Researcher: The target is a Streptomyces 5'-nucleotidase, possibly a single domain of it: MTPDVWVRVNSAAFGGRMVRADTIEQVRWDRKTPQHLILTLHNGDEVHQDVRGGAPIDDMDDAEGDELAEHLVSAIARASDRPGGHILDLRRDEATGRLGWFRTPLVDKPWAE

The starting antibody Fv, numbered sequentially along each chain, is: VH: QVQLVQSGAEVKKPGSSVKVSCKASGGTSRIRTVSWVRQAPGQGLEWMGWIILKNRKTNYAQKFQGRVIITADESSNTAYMELNSLKSEDTAVYYCAKQSLVGIDPDLPPTFGPLSIWGQGTMVTVSS VL: DIVLTQTPLSLPVSLGDQASISCRSSQSLVNSNGSTYLHWYLQKPGQSPKLLIYKVSRRFSGVPDRFSGSGSGTDFTLKISRVEAEDLGVYFCSQDTQDLRTTFGAGTKLELK

Folding the sequences together gives this model.
């Protein structure tokens, strides 16, 4: 059974879109464009994930950008090992300001009753 | 291009306290987490603790628990380290450094990155 | 606390030599997310430490490719393929795996014979 994992991506040009995780061939951080993670899809498209999270100008360093890219790859892998469908989205924690990938199961709680 | 600029050198007597400042300047970036690290003359590096500037949450090395107070002012992008009850063995260069802190994943504990940007250091000399 | 033991404490070299520095941890540095949080810093005489390598093998921005890191679990190595004068100084390994608390190795002084 193919896992149903989706990544929510916010592109400056197009706003939000949902990308099926199994269509992602590459995730990279590029220090020349520190405001984005770059996702390359197997159909040739590049999508950009804004990593500023809506905050006033906030550039990540190389270690943070690389960690965030790797975090997405590992989050996809772990979500794929779970039953059901999942959404991964980039979230900034309000209390700490930390940036990371958050997994939300697609299971509707009313259905779980 | 963010730089961490620390307050100047200090000479202190045993039993007193010192407070060192660390201000992020240059560029437009905000520093979210700062660690403090000291180095006695001719010695290695010794981590003292960190602070998250936004919520002022701290974590201190066991050796300094009870003597160190790390504070921050997010609006001025400045962290402070205060060390109390100074002894001669506290003579050291005190550094602040940007601590990378990435990872909100409900399935995993939070992660740290390395100390990627360091201040110039503040010499604190404790002598009678 | 996790103890990092560096060897050697002093490493005399001639310019152009290959240099190898070991860092051994008292316990595994593999985080529950699968990554290994072992880093290397260089402190040149009279300067603040600077990040060289993060997460075992990742070169930070501006670090020449003659620096490489390797290892797993508890045993880690920093190599310099051809030592240059600007590489002289003290090398520290560090970890921040457990309880978000950092520890450092004692340092290895790379110096001319």
């Amino acid at each position: 059974m193919t896992p149903d994992v989706w990544v929510r991506v916010n592109s400056a040009a197009f706003g939000g879109r949902m990308v099926r995780a199994d269509t992602i061939e590459q995730v990279r951080w590029d220090r020349k464009t520190p405001q984005h993670l770059i996702l390359t899809l197997h159909n040739g498209d590049e999508v950009h994930q804004d990593v500023r999270g809506g905050a006033p100008i906030d550039d990540m360093d190389d270690a943070e950008g690389d960690e965030l890219a790797e975090h997405l790859v590992s989050a996809i892998a772990r979500a794929s090992d779970r039953p059901g469908g999942h959404i991964l989205d980039l979230r900034r924690d309000e209390a700490t300001g930390r940036l990371g990938w958050f997994r939300t199961p697609l299971v509707d709680k009313p259905w779980a009753e | 291009q963010v730089q961490l600029v620390q307050s100047g050198a200090e000479v202190k007597k045993p039993g007193s306290s010192v407070k060192v400042s660390c201000k992020a300047s240059g560029g437009t970036s905000r520093i979210r987490t700062v660690s403090w690290v000291r180095q006695a003359p001719g010695q290695g590096l010794e981590w003292m603790g960190w602070i998250i500037l936004k919520n002022r949450k701290t974590n201190y090395a066991q050796k300094f628990q009870g003597r160190v107070i790390i504070t921050a002012d997010e609006s001025s992008n400045t962290a402070y380290m205060e060390l109390n009850s100074l002894k001669s063995e506290d003579t050291a260069v005190y550094y602040c450094a940007k601590q990378s802190l990435v990872g909100i994943d409900p399935d995993l504990p939070p992660t740290f990155g390395p100390l990627s940007i360091w201040g110039q250091g503040t010499m604190v000399t404790v002598s009678s | 606390d996790i103890v990092l033991t560096q060897t050697p404490l002093s490493l005399p070299v001639s310019l152009g030599d290959q240099a190898s520095i070991s860092c051994r941890s008292s316990q595994s540095l593999v985080n529950s997310n699968g990554s290994t949080y072992l880093h290397w810093y260089l402190q040149k005489p009279g300067q603040s430490p600077k990040l060289l390598i993060y997460k075992v093998s990742r070169r930070f921005s501006g670090v020449p490719d003659r620096f490489s890191g390797s290892g797993s679990g508890t045993d880690f190595t920093l190599k310099i393929s051809r030592v240059e004068a600007e590489d002289l100084g003290v090398y520290f390994c560090s970890q921040d795996t457990q309880d978000l608390r950092t520890t450092f190795g004692a340092g290895t002084k790379l110096e001319l014979k």

Modeller: All structures and changes in binding described here are computed predictions, not measurements.

Researcher: The first trial is H:I104Y/L:F60Y, where H: and L: mark the antibody's heavy and light chains, and target residues have no prefix. What happens?

Modeller: It is predicted to be neutral, so the starting Fv remains the working design. In CDR-H3, tyrosine keeps isoleucine's packing against D93 and R98 and also reaches F102. In CDR-L2, the ring shifts from D61 and D62 to D62 and A63.

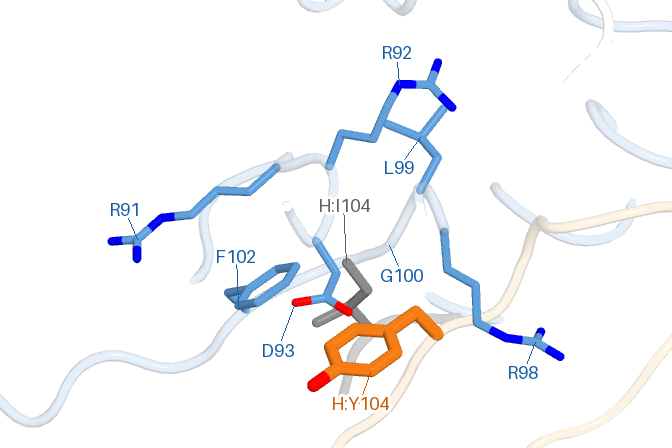
H:I104Y is shown near D93, R98 and F102, with the old side chain gray, the new one orange and target residues blue. Dashes in these pictures mark polar contacts in a single prediction; the text goes by what most predictions agree on, which may be fewer bonds.

Researcher: What about L:K55S, in CDR-L2?

Modeller: It underperforms severely in silico. Lysine forms salt bridges with E67 and E70, and with serine no reliable complex emerges. These acidic helix residues probably need a long, positively charged partner.

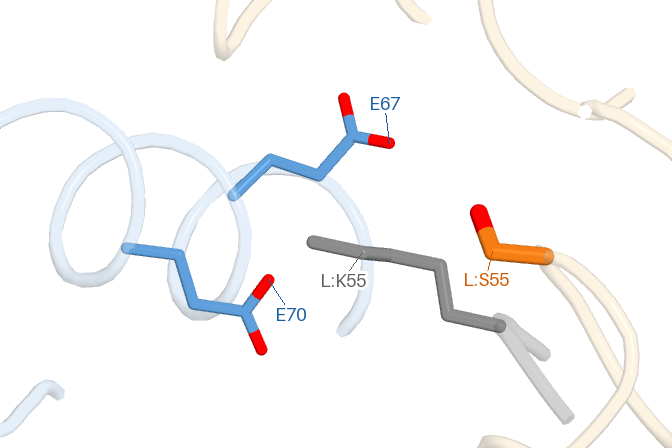
L:K55S is shown with E67 and E70.

Researcher: And L:N33F, in CDR-L1?

Modeller: The prediction is neutral. Asparagine only grazes E67 and R78, and phenylalanine merely brushes R78, suggesting a peripheral position.

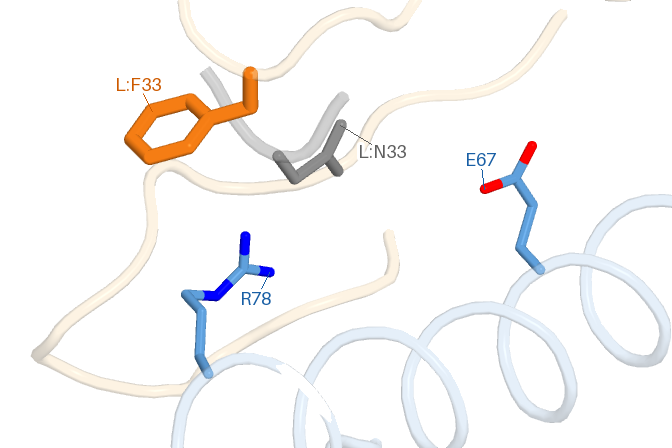
L:N33F appears beside E67 and R78.

Researcher: How does H:L101W/H:S116Y fare in CDR-H3?

Modeller: It is predicted to be strongly deleterious. Originally, leucine rests against R98 and serine hydrogen-bonds to D61; the variant cannot be placed with confidence. Crowding by a larger ring is plausible, but either substitution could be responsible.

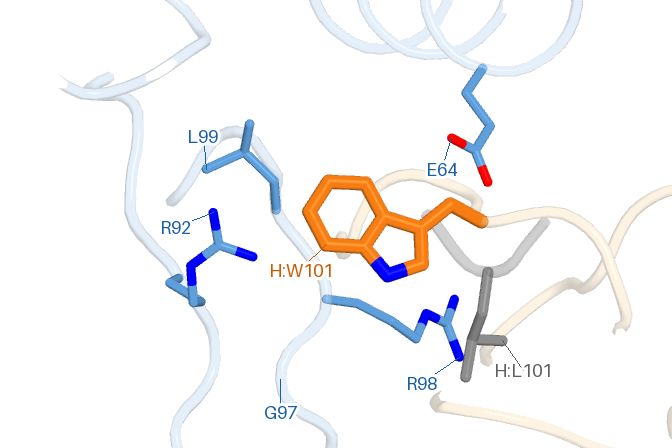
H:L101W is shown with E64, G97 and R98.

Researcher: What does H:S100T/H:L101M do in that loop?

Modeller: It makes little difference in silico. Threonine adds A63 to serine's contact with E64, and methionine adds T96 while retaining R98. Elsewhere, H:T28 loses I57.

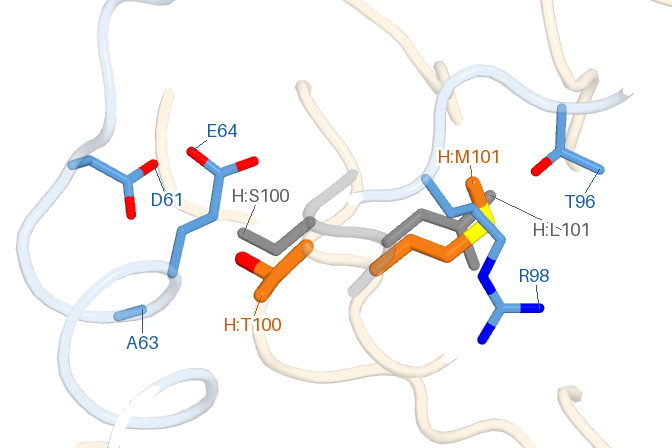
H:S100T/H:L101M appears with A63, E64, T96 and R98.

Researcher: And H:D107Q/L:Y54H, in CDR-H3 and the light framework?

Modeller: This pair is predicted to be neutral. Glutamine gives up aspartate's salt bridges to R82 and R103, while histidine keeps A63 but loses tyrosine's packing and hydrogen bond with D66. Those interactions appear dispensable here.

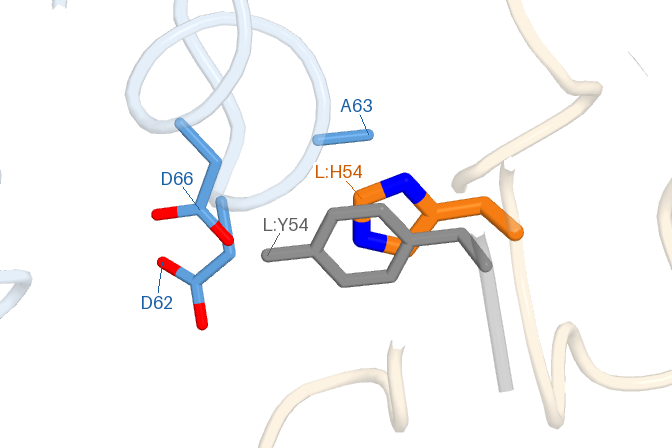
L:Y54H is shown with D62, A63 and D66.

Researcher: What comes of H:I52F/H:K98R?

Modeller: It underperforms by a wide margin in silico. In the working design, H:I52 in CDR-H2 touches T96, and H:K98 in CDR-H3 forms salt bridges with D61 and E64. The variant has no dependable binding geometry. Arginine preserves the charge, so size or shape at either position is the likelier problem.

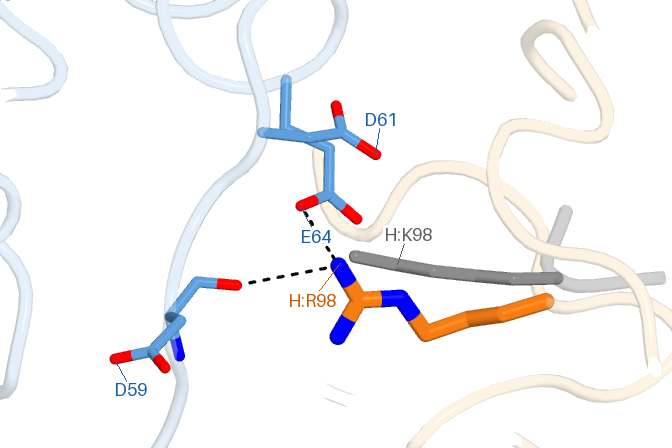
H:K98R appears with D59, D61 and E64.

Researcher: How about H:T28M/H:L108H?

Modeller: Predicted binding is essentially unchanged. In CDR-H1, methionine exchanges threonine's packing against I57 for a glancing contact with D58. In CDR-H3, histidine lies against R78, as leucine does.

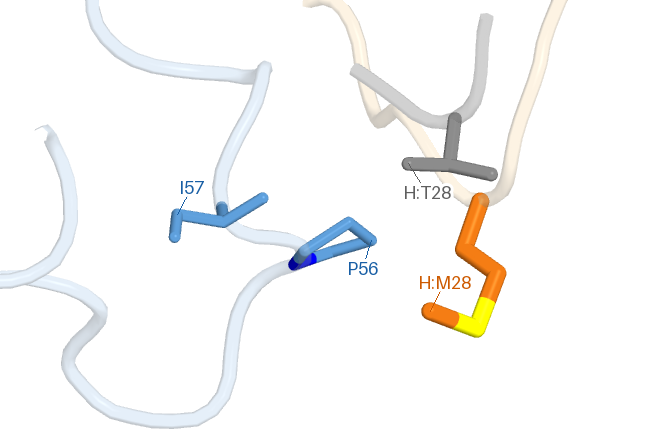
H:T28M is shown beside P56 and I57.

Researcher: What happens with H:T111D, in CDR-H3?

Modeller: The predicted effect is strongly deleterious. Threonine only skims E67 and R98, yet aspartate leaves no convincing complex. Such faint contacts explain little, though a new negative charge near E67 may be repelled.

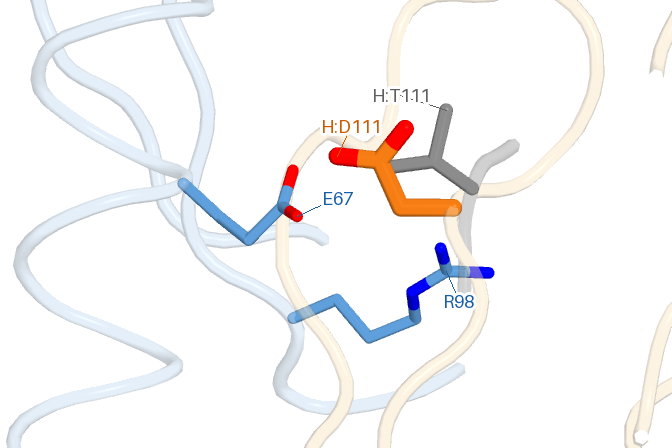
H:T111D appears with E67 and R98.

Researcher: And H:L101F/L:Y54R?

Modeller: It comes out level in silico. Phenylalanine retains R98, adding T96 and a backbone hydrogen bond to E64. Arginine replaces tyrosine's hydrogen bond to D66 with salt bridges to D66, E67 and E70. Losses elsewhere, including H:P114 against A63, may offset these gains. The working design is still the starting Fv.

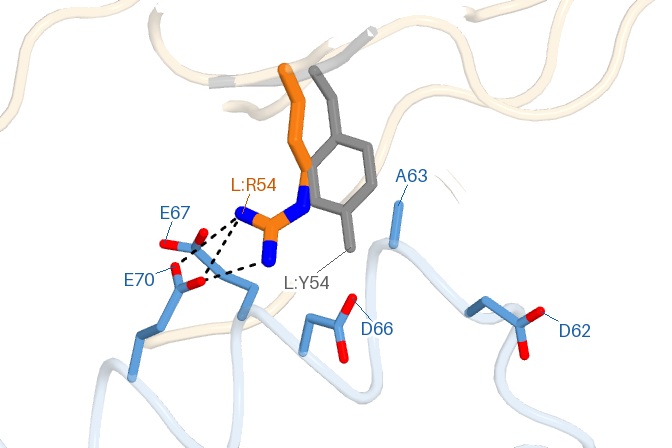
L:Y54R is shown with A63, D66, E67 and E70.

Researcher: What does H:G103P/H:I104Y do in CDR-H3?

Modeller: It outperforms the working design in silico, and both substitutions are kept. Glycine's backbone hydrogen bonds to R98 and L99 give way to proline packing against the helix at E67, L68 and H71. Tyrosine takes over the backbone bond to L99 and adds F102, while H:D105 gains a hydrogen bond to H71. Proline may also stiffen the loop usefully. The earlier neutral pair containing H:I104Y hints that proline matters, but it is not tested alone.

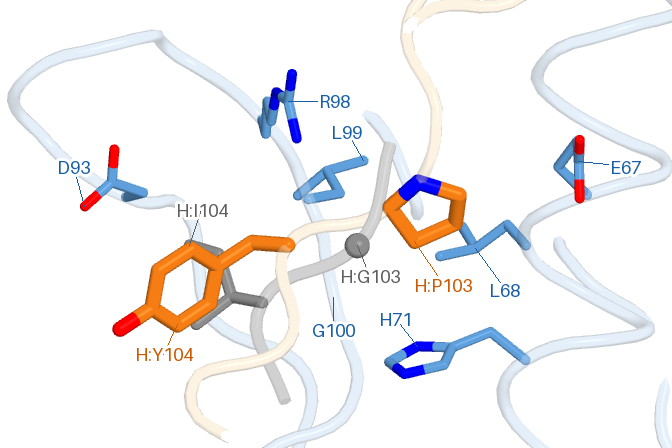
H:G103P/H:I104Y appears with E67, L68, H71, D93, R98 and L99.

Researcher: What about H:P103L/H:Y104N at those same positions?

Modeller: That is predicted to be deleterious. Leucine keeps only H71 of proline's helix contacts, although its backbone bonds to R98. Asparagine retains D93 and F102 but loses R98 packing and the backbone bond to L99. The loop probably fits less well, through either change or both.

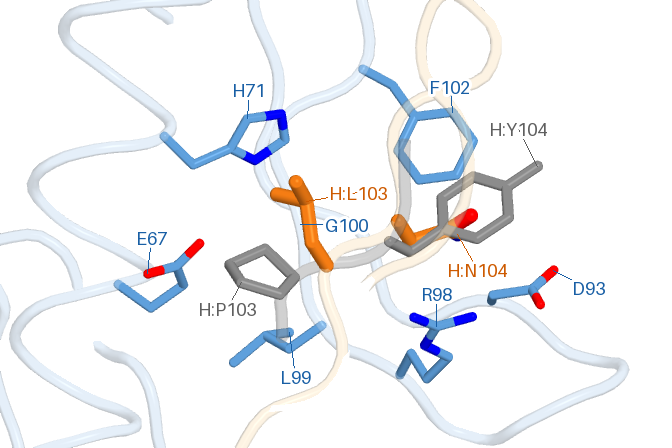
H:P103L/H:Y104N is shown with E67, H71, R98, L99 and F102.

Researcher: How does H:N55K/L:F60I compare?

Modeller: It is neutral in silico and is not kept. In CDR-H2, lysine rests against A95 instead of hydrogen-bonding to its backbone. Isoleucine scarcely reaches D62, where phenylalanine packs.

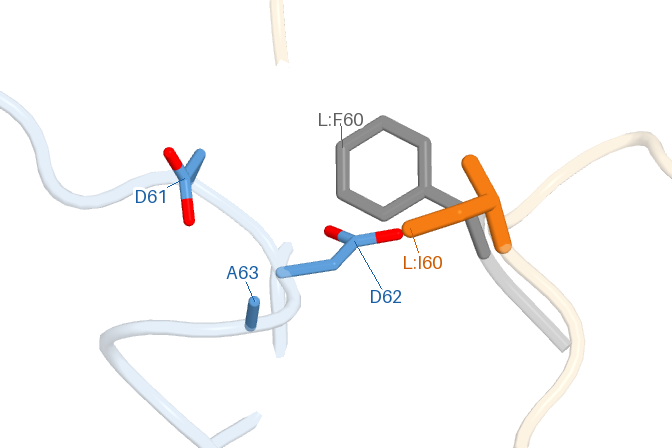
L:F60I appears beside D61, D62 and A63.

Researcher: And H:L108Y, in CDR-H3?

Modeller: This substitution is predicted to be beneficial and joins the working design. Leucine has no persistent target contact in this background, whereas tyrosine packs against R78. An aromatic face can suit arginine's flat, charged group. Histidine also touches R78 in an earlier neutral pair, so contact alone may not suffice.

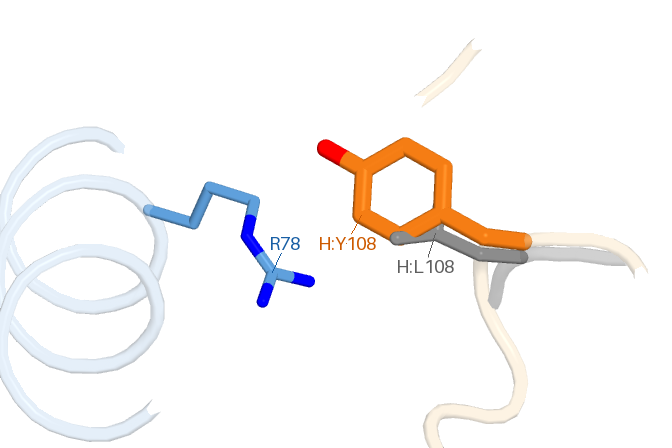
H:L108Y is shown with R78.

Researcher: What follows from H:Y104S?

Modeller: There is no appreciable predicted change, so tyrosine stays. Serine loses D93 and F102 but preserves R98 packing and the backbone bond to L99. The asparagine variant shows the reverse pattern, suggesting that the R98 and L99 contacts matter more than the ring, although that variant also lacks proline.

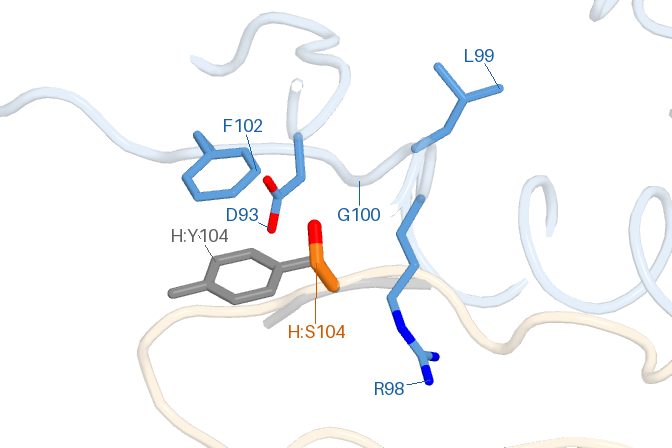
H:Y104S appears with D93, R98, L99 and F102.

Researcher: How does H:K54T/L:D96T fare, in CDR-H2 and CDR-L3?

Modeller: The pair outperforms the working design in silico and is carried forward. Lysine only brushes E94, and neither the aspartate nor either threonine contacts the target consistently. Elsewhere, H:V2 gains packing against D59, while H:R30 gains P56 and a salt bridge to D58. The effect may be indirect; local contacts do not explain it, and neither substitution can be credited alone.

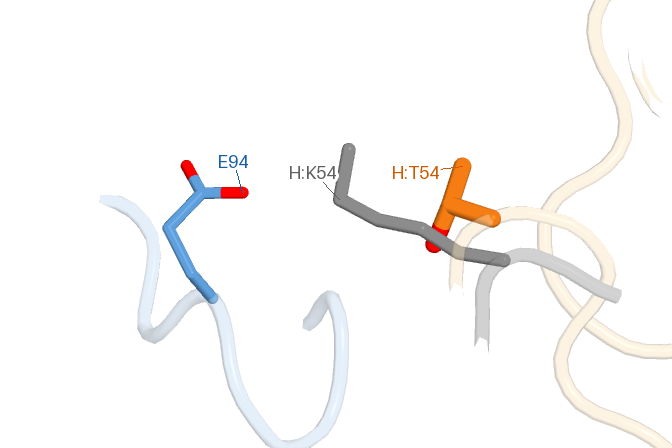
H:K54T is shown near E94.

Researcher: Which design is best overall?

Modeller: The one carrying H:K54T/H:G103P/H:I104Y/H:L108Y/L:D96T, which far outperforms the start in silico and has a confidently predicted interface: VH: QVQLVQSGAEVKKPGSSVKVSCKASGGTSRIRTVSWVRQAPGQGLEWMGWIILTNRKTNYAQKFQGRVIITADESSNTAYMELNSLKSEDTAVYYCAKQSLVPYDPDYPPTFGPLSIWGQGTMVTVSS VL: DIVLTQTPLSLPVSLGDQASISCRSSQSLVNSNGSTYLHWYLQKPGQSPKLLIYKVSRRFSGVPDRFSGSGSGTDFTLKISRVEAEDLGVYFCSQTTQDLRTTFGAGTKLELK

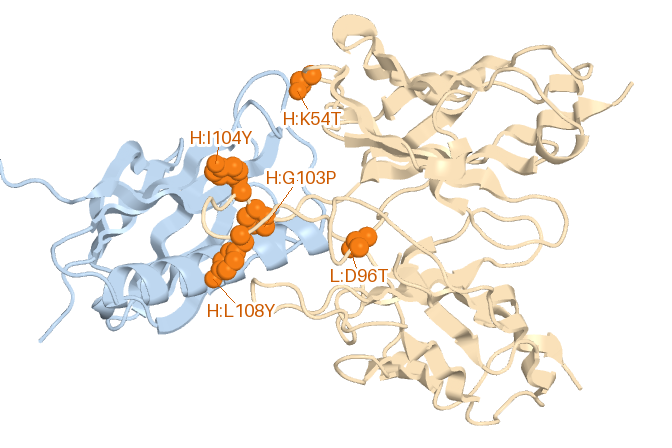
The whole final complex is shown with the target pale blue, the binder pale orange and side chains that differ from the start as orange spheres.

Researcher: What does this target want from a binder?

Modeller: The predictions favor positive side chains facing its acidic stretch: H:R30 and H:R32 at D58, H:K98 at D59, D61 and E64, L:R58 at D66 and E70, and L:K55 at E67 and E70. The evidence is most direct for L:K55, and extra positive charge at L:54 brings no gain in the pair tested.

In CDR-H3, they favor proline at H:103 against the helix, a residue at H:104 that touches R98 and bonds to the L99 backbone, whether tyrosine or serine, and tyrosine at H:108 against R78, which also pairs with H:D105 and H:D107. Threonines at H:54 and L:96 are favored together, for unclear reasons.

The predictions argue against replacing L:K55 with a small neutral residue, putting an acid at H:111, or making H:P103L/H:Y104N. They also disfavor the bulkier pairs H:L101W/H:S116Y and H:I52F/H:K98R, although H:101 accommodates methionine or phenylalanine in other pairs.